# Shaping a minibinder against adenovirus E4 ORF5

The starting design is a 94-residue minibinder that lays its second and third helices against a helix and the N-terminal loop of its target, Mastadenovirus E4 ORF5. All structures and binding effects here come from computation, and only experiments could confirm them.

Target sequence: MSLLPLPPPIFGADAEGYRFWLETALLEARQALLFYSTWSPSHRQLSCLIALLTSALHRLDLVCLRDRARARSSEFQLLLWRKTTWLHGKYERVRTNLIDLMLDGELRRATRASTPGPDSSSC

Starting design: MALKYSAAERARRNREWQARYQRRMERLLRRVRESGGAVSLAEALAEYRRINKRTVREIVAIGSPREELRANMARLKRFALFYLDLLLAALRAQ

The two are predicted to dock like this:
């Protein structure tokens, strides 16, 4: 399963806008994870991305729950924009890698089908 | 060894897989845009993946020399990234 591209987070969004972005990215990454072996580099990349997104979301929720003045401050909203923009870069890198792996995986399978050998295809 | 098809025939087949890919992706985009939200993210991604995998098999079936195959795969990757962006935009408009 490929990750869908996400637009970068909008500069000047409120905390709820950044939360929506994080939740959307997390949902997509979790759905994609289900299609990869736990041993694959793709699973490792998705797991790391999920951990980063989960951590960012938990920190956002803690600030919004326990420090509403900070949650609305310009400083915190700039920090959120910077963090979610950095996470967008990570997300896009993983997305590109998964597309490459999907296409390369199918290329290898199709090439084996064009030149079949006994018992060589079970990966 | 000898190539399965002439250079002219490979050029024709290359135009054909690109046209089929575009039609399939445009059909998927229309379905999403016109569904009023009935096509989920998961359903759209599954079809997107099926189209890409099918197209890889079409490209391989041409039997092109290694460098032509690599060029065709690079072109498919660019199309895949392009249409994934359009698919996301369509899903968000729901």
């Amino acid at each position: 399963m490929s990750l869908l591209p996400l637009p970068p987070p909008i500069f000047g969004a409120d905390a709820e806008g950044y939360r929506f972005w994080l939740e959307t990215a997390l949902l997509e990454a979790r759905q994609a994870l289900l299609f990869y072996s736990t041993w694959s580099p793709s699973h490792r990349q998705l797991s790391c991305l999920i951990a980063l997104l989960t951590s960012a979301l938990h920190r956002l929720d803690l600030v919004c729950l326990r420090d509403r003045a900070r949650a609305r401050s310009s400083e915190f909203q700039l920090l959120l924009w910077r963090k979610t923009t950095w996470l967008h870069g990570k997300y896009e890198r993983v997305r590109t890698n998964l597309i490459d792996l999907m296409l390369d995986g199918e290329l290898r399978r199709a090439t084996r089908a064009s030149t079949p050998g006994p018992d060589s295809s079970s990966c | 060894m000898a190539l399965k098809y002439s250079a002219a025939e490979r050029a024709r087949r290359n135009r054909e897989w690109q046209a089929r890919y575009q039609r399939r992706m445009e059909r998927l985009l229309r379905r999403v845009r016109e569904s009023g939200g009935a096509v989920s993210l998961a359903e759209a991604l599954a079809e997107y993946r099926r189209i890409n995998k099918r197209t890889v098999r079409e490209i391989v079936a041409i039997g092109s020399p290694r460098e032509e195959l690599r060029a065709n795969m690079a072109r498919l990757k660019r199309f895949a990234l392009f249409y994934l962006d359009l698919l996301l935009a369509a899903l968000r408009a729901q």

Binder Val56, Leu69, Met73 and Leu76 gather around a hydrophobic patch formed by target Leu103 and Leu107. Salt bridges join binder Arg57, Lys77 and Asp85 to target Glu106, Asp100 and Arg95, respectively.

## Leu76Tyr

Binder Leu76, on helix 3, rests against target Leu103. What happens if it becomes tyrosine?

Prediction: The mutation is predicted to weaken binding greatly, and no reliable pose emerges. A bulky, hydroxyl-tipped ring probably fits this hydrophobic site poorly. The starting design remains the incumbent, the best so far.

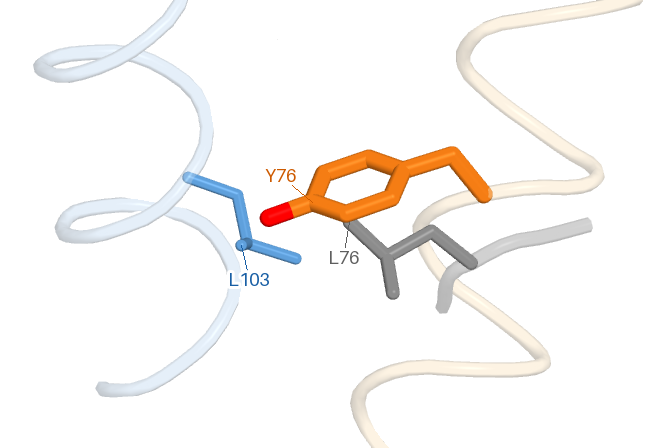
Leu76Tyr beside target Leu103, with the old side chain gray, the new one orange and the target blue. These views use one predicted model apiece and draw its polar contacts as dashes; a bond that most other predictions lack is treated as absent in the text.

## Leu45Ile and Leu76Tyr

Binder Leu45, on helix 2, touches target Met1. What if isoleucine there accompanies the same tyrosine opposite target Leu103?

Prediction: Predicted binding is sharply reduced, again without a convincing pose. Leu76Tyr alone suffices for that, so we learn little about the isoleucine.

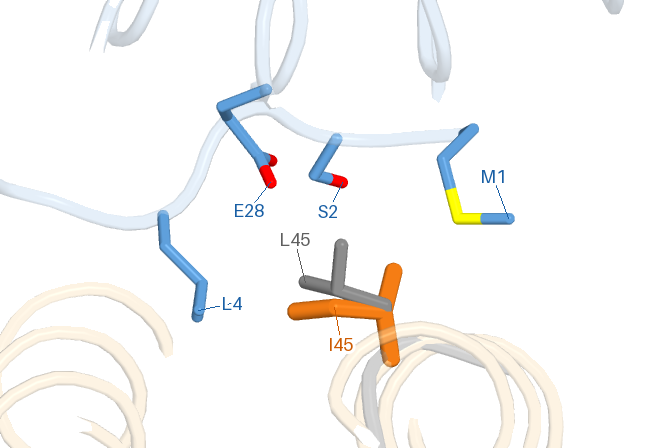
Leu45Ile, overlaid on the incumbent's pose, near target Met1, Ser2, Leu4 and Glu28.

## Asp85Glu

On helix 3, binder Asp85 touches target Pro5 and pairs with target Arg95. Does a longer acid behave differently?

Prediction: The mutation is predicted to be tolerated, and the incumbent stays. Glutamate finds no lasting partner, and binder Arg57 loses its salt bridge too, suggesting that neither ion pair is essential.

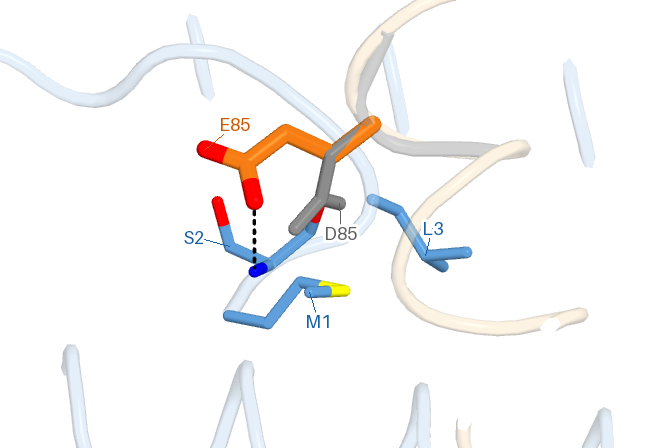
Asp85Glu in the mutant's pose, with target Met1, Ser2 and Leu3.

## Leu45Lys and Arg92Leu

Binder Leu45 meets target Met1, while binder Arg92, late in helix 3, grazes target Pro5. What follows when the first gains a charge and the second loses one?

Prediction: Predicted binding is essentially unchanged, so neither mutation is kept. The pose shifts: binder Lys45 lies against target Phe35 and hydrogen-bonds to its backbone, and binder Leu92 meets target Leu27 and Gln31. These gains may offset losses such as binder Arg57's salt bridge.

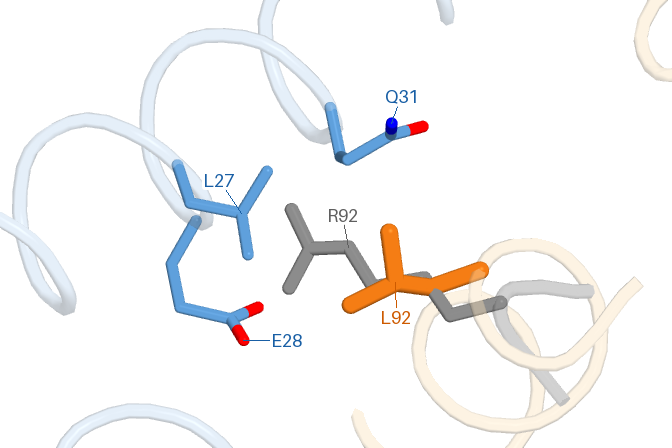
Arg92Leu in the mutant's pose, with target Leu27, Glu28 and Gln31.

## Val56Phe

Binder Val56, on helix 2, nestles against target Glu106 and Leu107. How does a larger hydrophobic residue fare?

Prediction: This mutant is expected to be a far weaker binder and cannot be placed with confidence. The helices probably sit too close here to admit a phenyl ring.

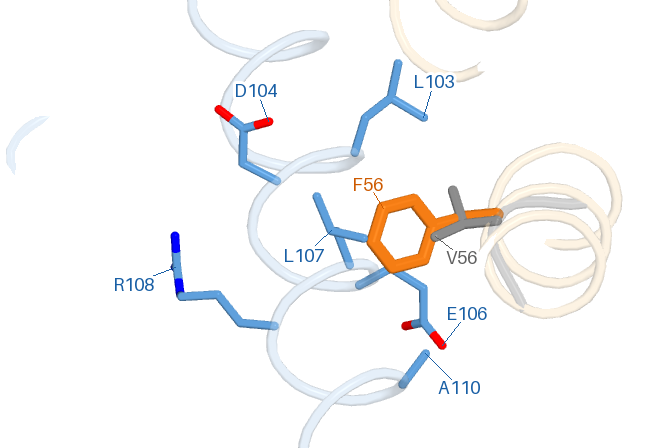
Val56Phe, overlaid on the incumbent's pose, among target Leu103, Glu106, Leu107 and Ala110.

## Val60Gln and Leu81Glu

Binder Val60, on helix 2, covers target Ala110, and binder Leu81, on helix 3, covers target Ile99. What if both turn polar?

Prediction: The pair is predicted to be severely damaging, leaving no trustworthy pose. Lost hydrophobic contact or repulsion from target Asp100 could be responsible, but neither mutation can be singled out.

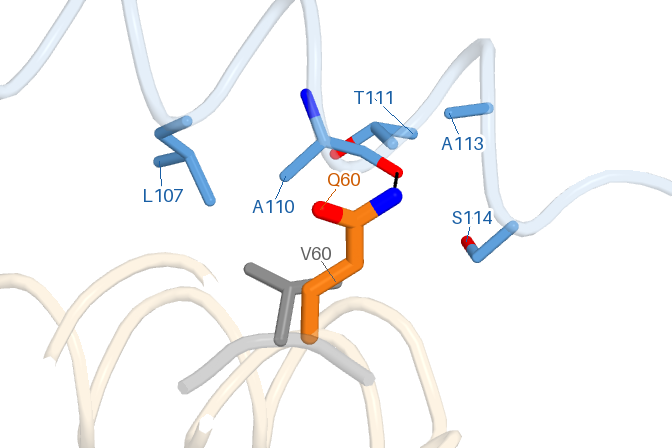
Val60Gln near target Leu107, Ala110, Thr111 and Ser114.

## Leu45Met

What does flexible methionine do in place of binder Leu45, against target Met1?

Prediction: Predicted binding is about the same, and the incumbent stands. The new side chain only brushes target Met1, which suggests that this contact contributes little.

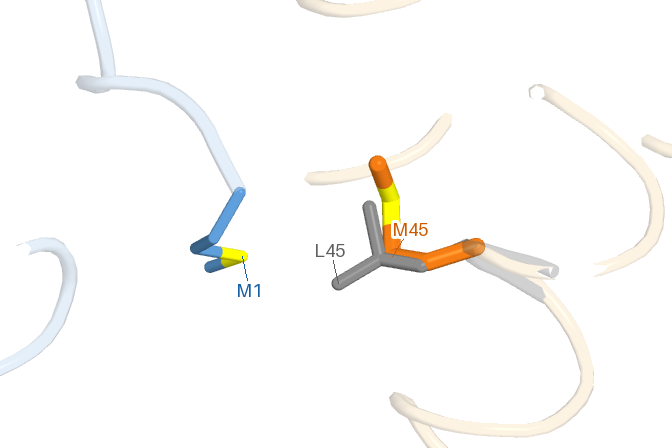
Leu45Met in the mutant's pose, beside target Met1.

## Leu41Met

Binder Leu41, on helix 2, has no consistent contact with the target. Does methionine make a difference?

Prediction: The mutation is predicted to be tolerated, without gain. Methionine also stays clear of the target, a likely reason for the neutral result.

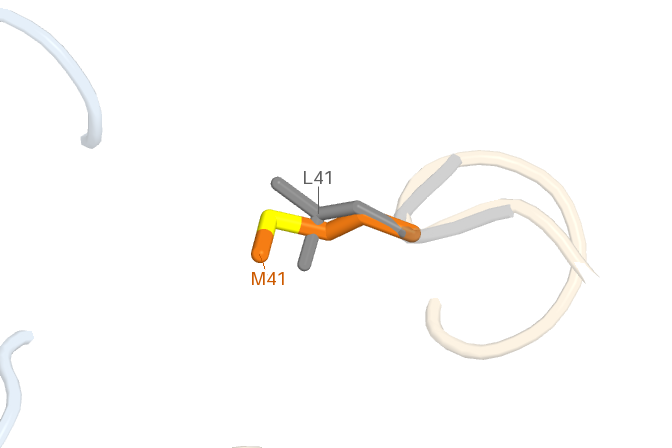
Leu41Met in the mutant's pose, with no target residue close enough to show.

## Leu41His

What about polar, aromatic histidine in place of that same unengaged binder Leu41?

Prediction: Predicted binding is effectively unchanged, so leucine stays. Histidine finds no partner either, as one would expect outside the interface.

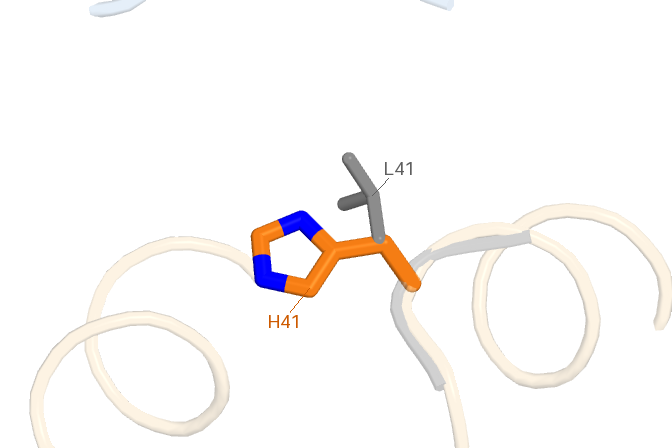
Leu41His in the mutant's pose, with no target residue in range.

## Leu76Ile

Binder Leu76 leans on target Leu103. How does the site respond to an isomer that branches nearer the backbone?

Prediction: Isoleucine is predicted to be tolerated, though it is not adopted. It preserves the contact with target Leu103. Set beside the tyrosine result, this suggests a site suited to medium-sized aliphatic residues.

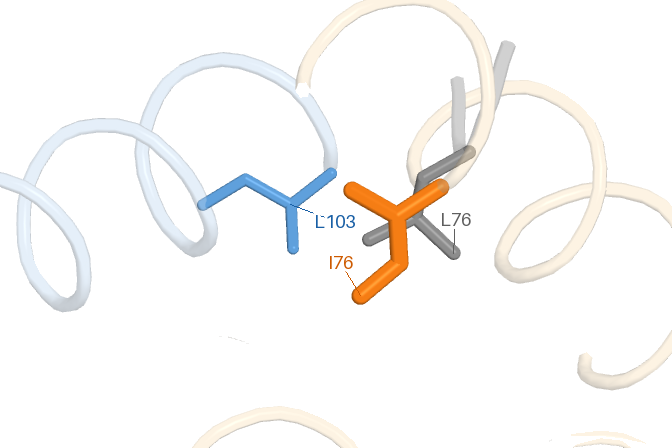
Leu76Ile beside target Leu103.

## Leu88Gln

Binder Leu88, on helix 3, touches Leu4 in the target's N-terminal loop. What happens when an amide replaces its hydrocarbon tip?

Prediction: The mutation is predicted to strengthen binding, and this mutant becomes the incumbent. Glutamine contacts both target Leu4 and Pro5. A polar tip may suit a loop's exposed backbone, although these contacts alone do not settle the reason.

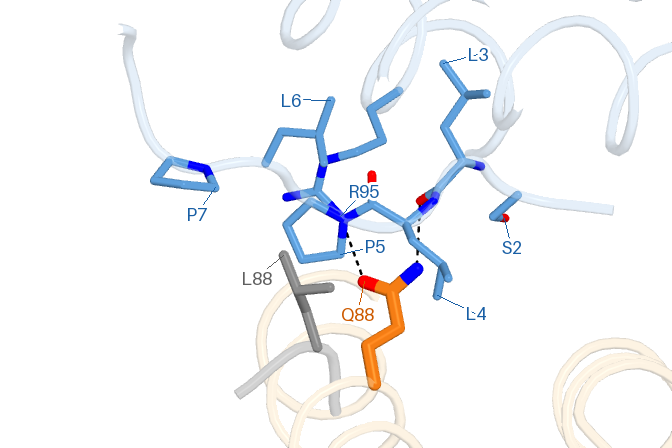
Leu88Gln with the target loop from Ser2 to Pro7 and target Arg95.

## Val60Ile and Arg92Glu

Binder Val60 sits on target Ala110, and binder Arg92 now touches target Leu4 and pairs with target Glu28. What comes of enlarging the first and reversing the second's charge?

Prediction: Predicted binding is greatly reduced, and the pose becomes uncertain. Repulsion from target Glu28 is plausible, as is crowding at Ala110; this mutant cannot distinguish them.

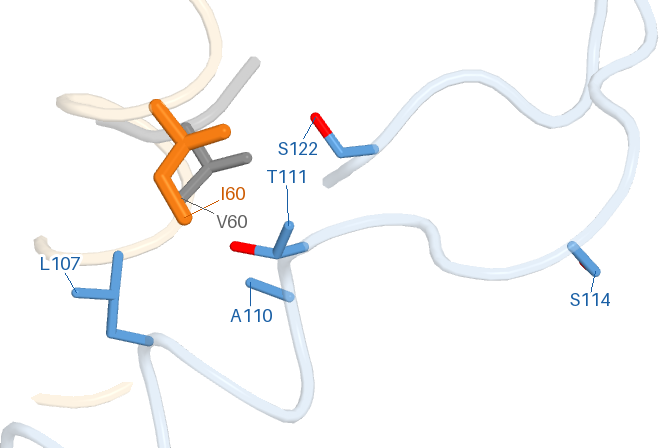
Val60Ile near target Leu107, Ala110, Thr111 and Ser114.

## Asn52Gln and Gln88Val

Binder Asn52, on helix 2, contacts target Met102 and Leu103, while binder Gln88 contacts target Leu4 and Pro5. How do a longer amide and a compact valine compare?

Prediction: Together they are predicted to be tolerated, and the incumbent holds. Binder Gln52 retains only target Met102, and binder Val88 only target Pro5. Contacts also thin out elsewhere, so they do not explain the even outcome.

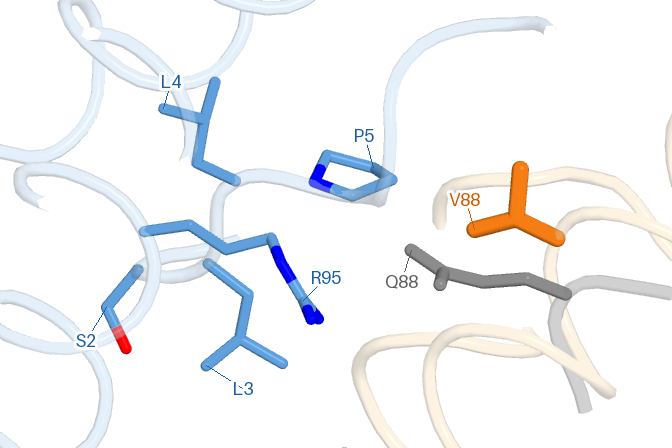
Gln88Val near target Leu4, Pro5 and Arg95.

## Arg70Gln

Binder Arg70, on helix 3, has no regular partner on the target. Does removing its charge matter?

Prediction: Predicted binding is practically unchanged, and arginine stays. Glutamine likewise makes no persistent contact, so the position seems peripheral.

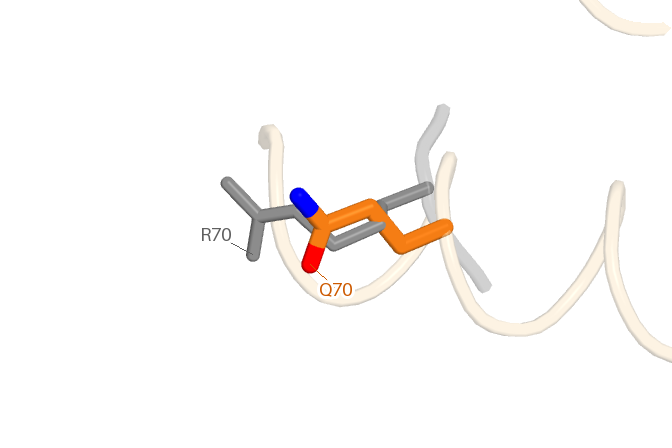
Arg70Gln, with no target residue near enough to draw.

## Arg49Lys and Asn52Ser

On helix 2, binder Arg49 touches target Met102, and binder Asn52 touches both Met102 and Leu103. What if each becomes smaller?

Prediction: This mutant is expected to be a stronger binder, and both mutations join Leu88Gln in the incumbent. Binder Lys49 reaches target Leu3 as well as Met102, while Ser52 merely skims its former partners. Binder Lys53 gains contact with target Met102, and binder Lys77 switches its salt bridge from target Asp100 to Asp104. Smaller side chains may let the helices settle differently, but the credit belongs to the pair.

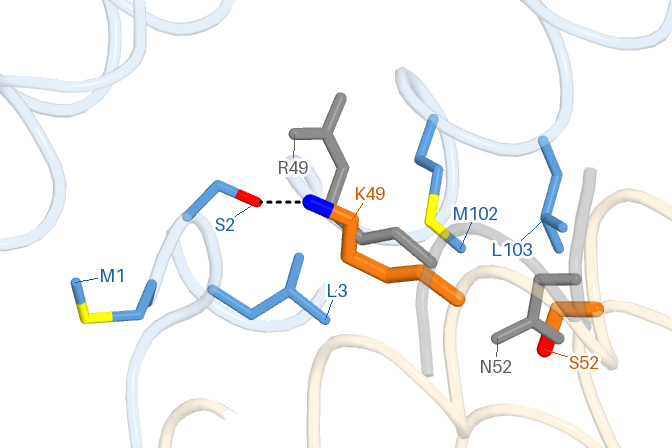
Arg49Lys and Asn52Ser near target Leu3, Met102 and Leu103.

## Gln88Arg

Binder Gln88 now hydrogen-bonds to target Arg95 and the backbone of target Leu4 and Leu6, while resting against Pro5 and Leu6. What does arginine do here?

Prediction: The mutation is predicted to weaken binding and is not kept. Arginine retains only target Pro5, and binder Arg92 loses its hold on target Leu6. The long, positive side chain probably fits poorly between the loop and target Arg95.

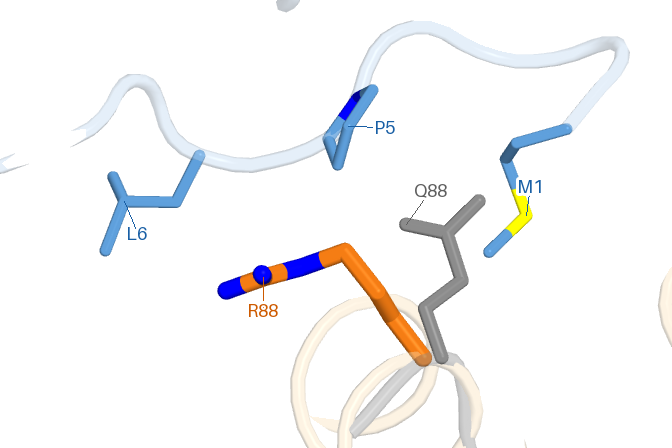
Gln88Arg in the mutant's pose, with target Met1, Pro5 and Leu6.

## Leu81Arg

Binder Leu81 now lies against target Thr96 and Ile99. What happens with a positive charge in its place?

Prediction: Predicted binding is improved, making this mutant the incumbent. Arginine keeps target Thr96, gives up Ile99 and forms a salt bridge with Asp100. It likely supplies the countercharge that binder Lys77 no longer offers that acid. This also fits the earlier loss involving glutamate here, though that mutant carries a second mutation.

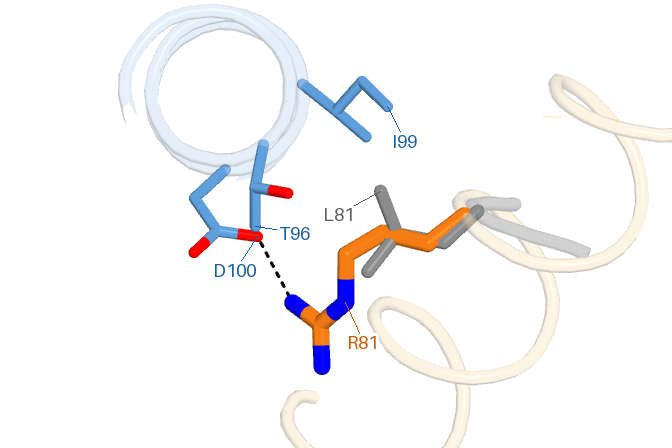
Leu81Arg with target Thr96, Ile99 and Asp100.

## What does this target want from a binder?

The best design carries Arg49Lys, Asn52Ser, Leu81Arg and Leu88Gln. It is expected to be a much stronger binder than the starting design, and its interface is modelled with confidence.

Final design: MALKYSAAERARRNREWQARYQRRMERLLRRVRESGGAVSLAEALAEYKRISKRTVREIVAIGSPREELRANMARLKRFARFYLDLLQAALRAQ

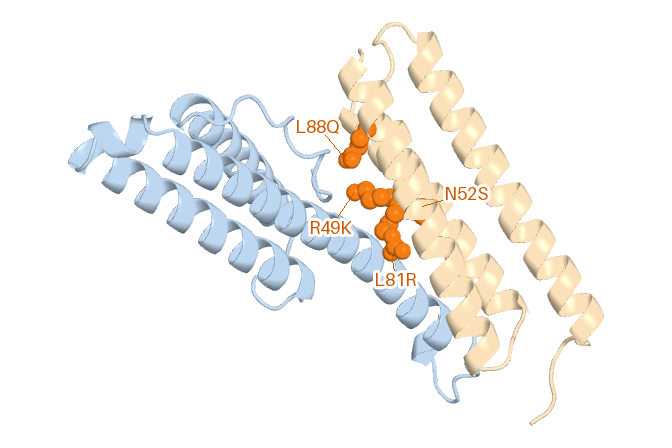
The final complex, with the target pale blue, the binder pale orange and the mutated side chains as orange spheres.

The predictions favor a close-fitting hydrophobic center, with binder Val56, Leu69, Met73 and Leu76 over target Leu103 and Leu107. Position 76 accepts leucine or isoleucine, whereas the aromatic rings tried at 56 and 76 are strongly disfavored.

Around that center, they favor binder Arg81 opposite target Asp100, and Lys49 paired with small Ser52 near target Met102. At binder position 88, glutamine can hydrogen-bond to the target's loop backbone; valine is tolerated alongside Asn52Gln, but arginine is disfavored.

Keeping binder Val60 and avoiding glutamate at 81 and 92 is prudent, although that evidence comes only from double mutants. Binder positions 41, 45 and 70 appear permissive, with no predicted gain from the replacements tried.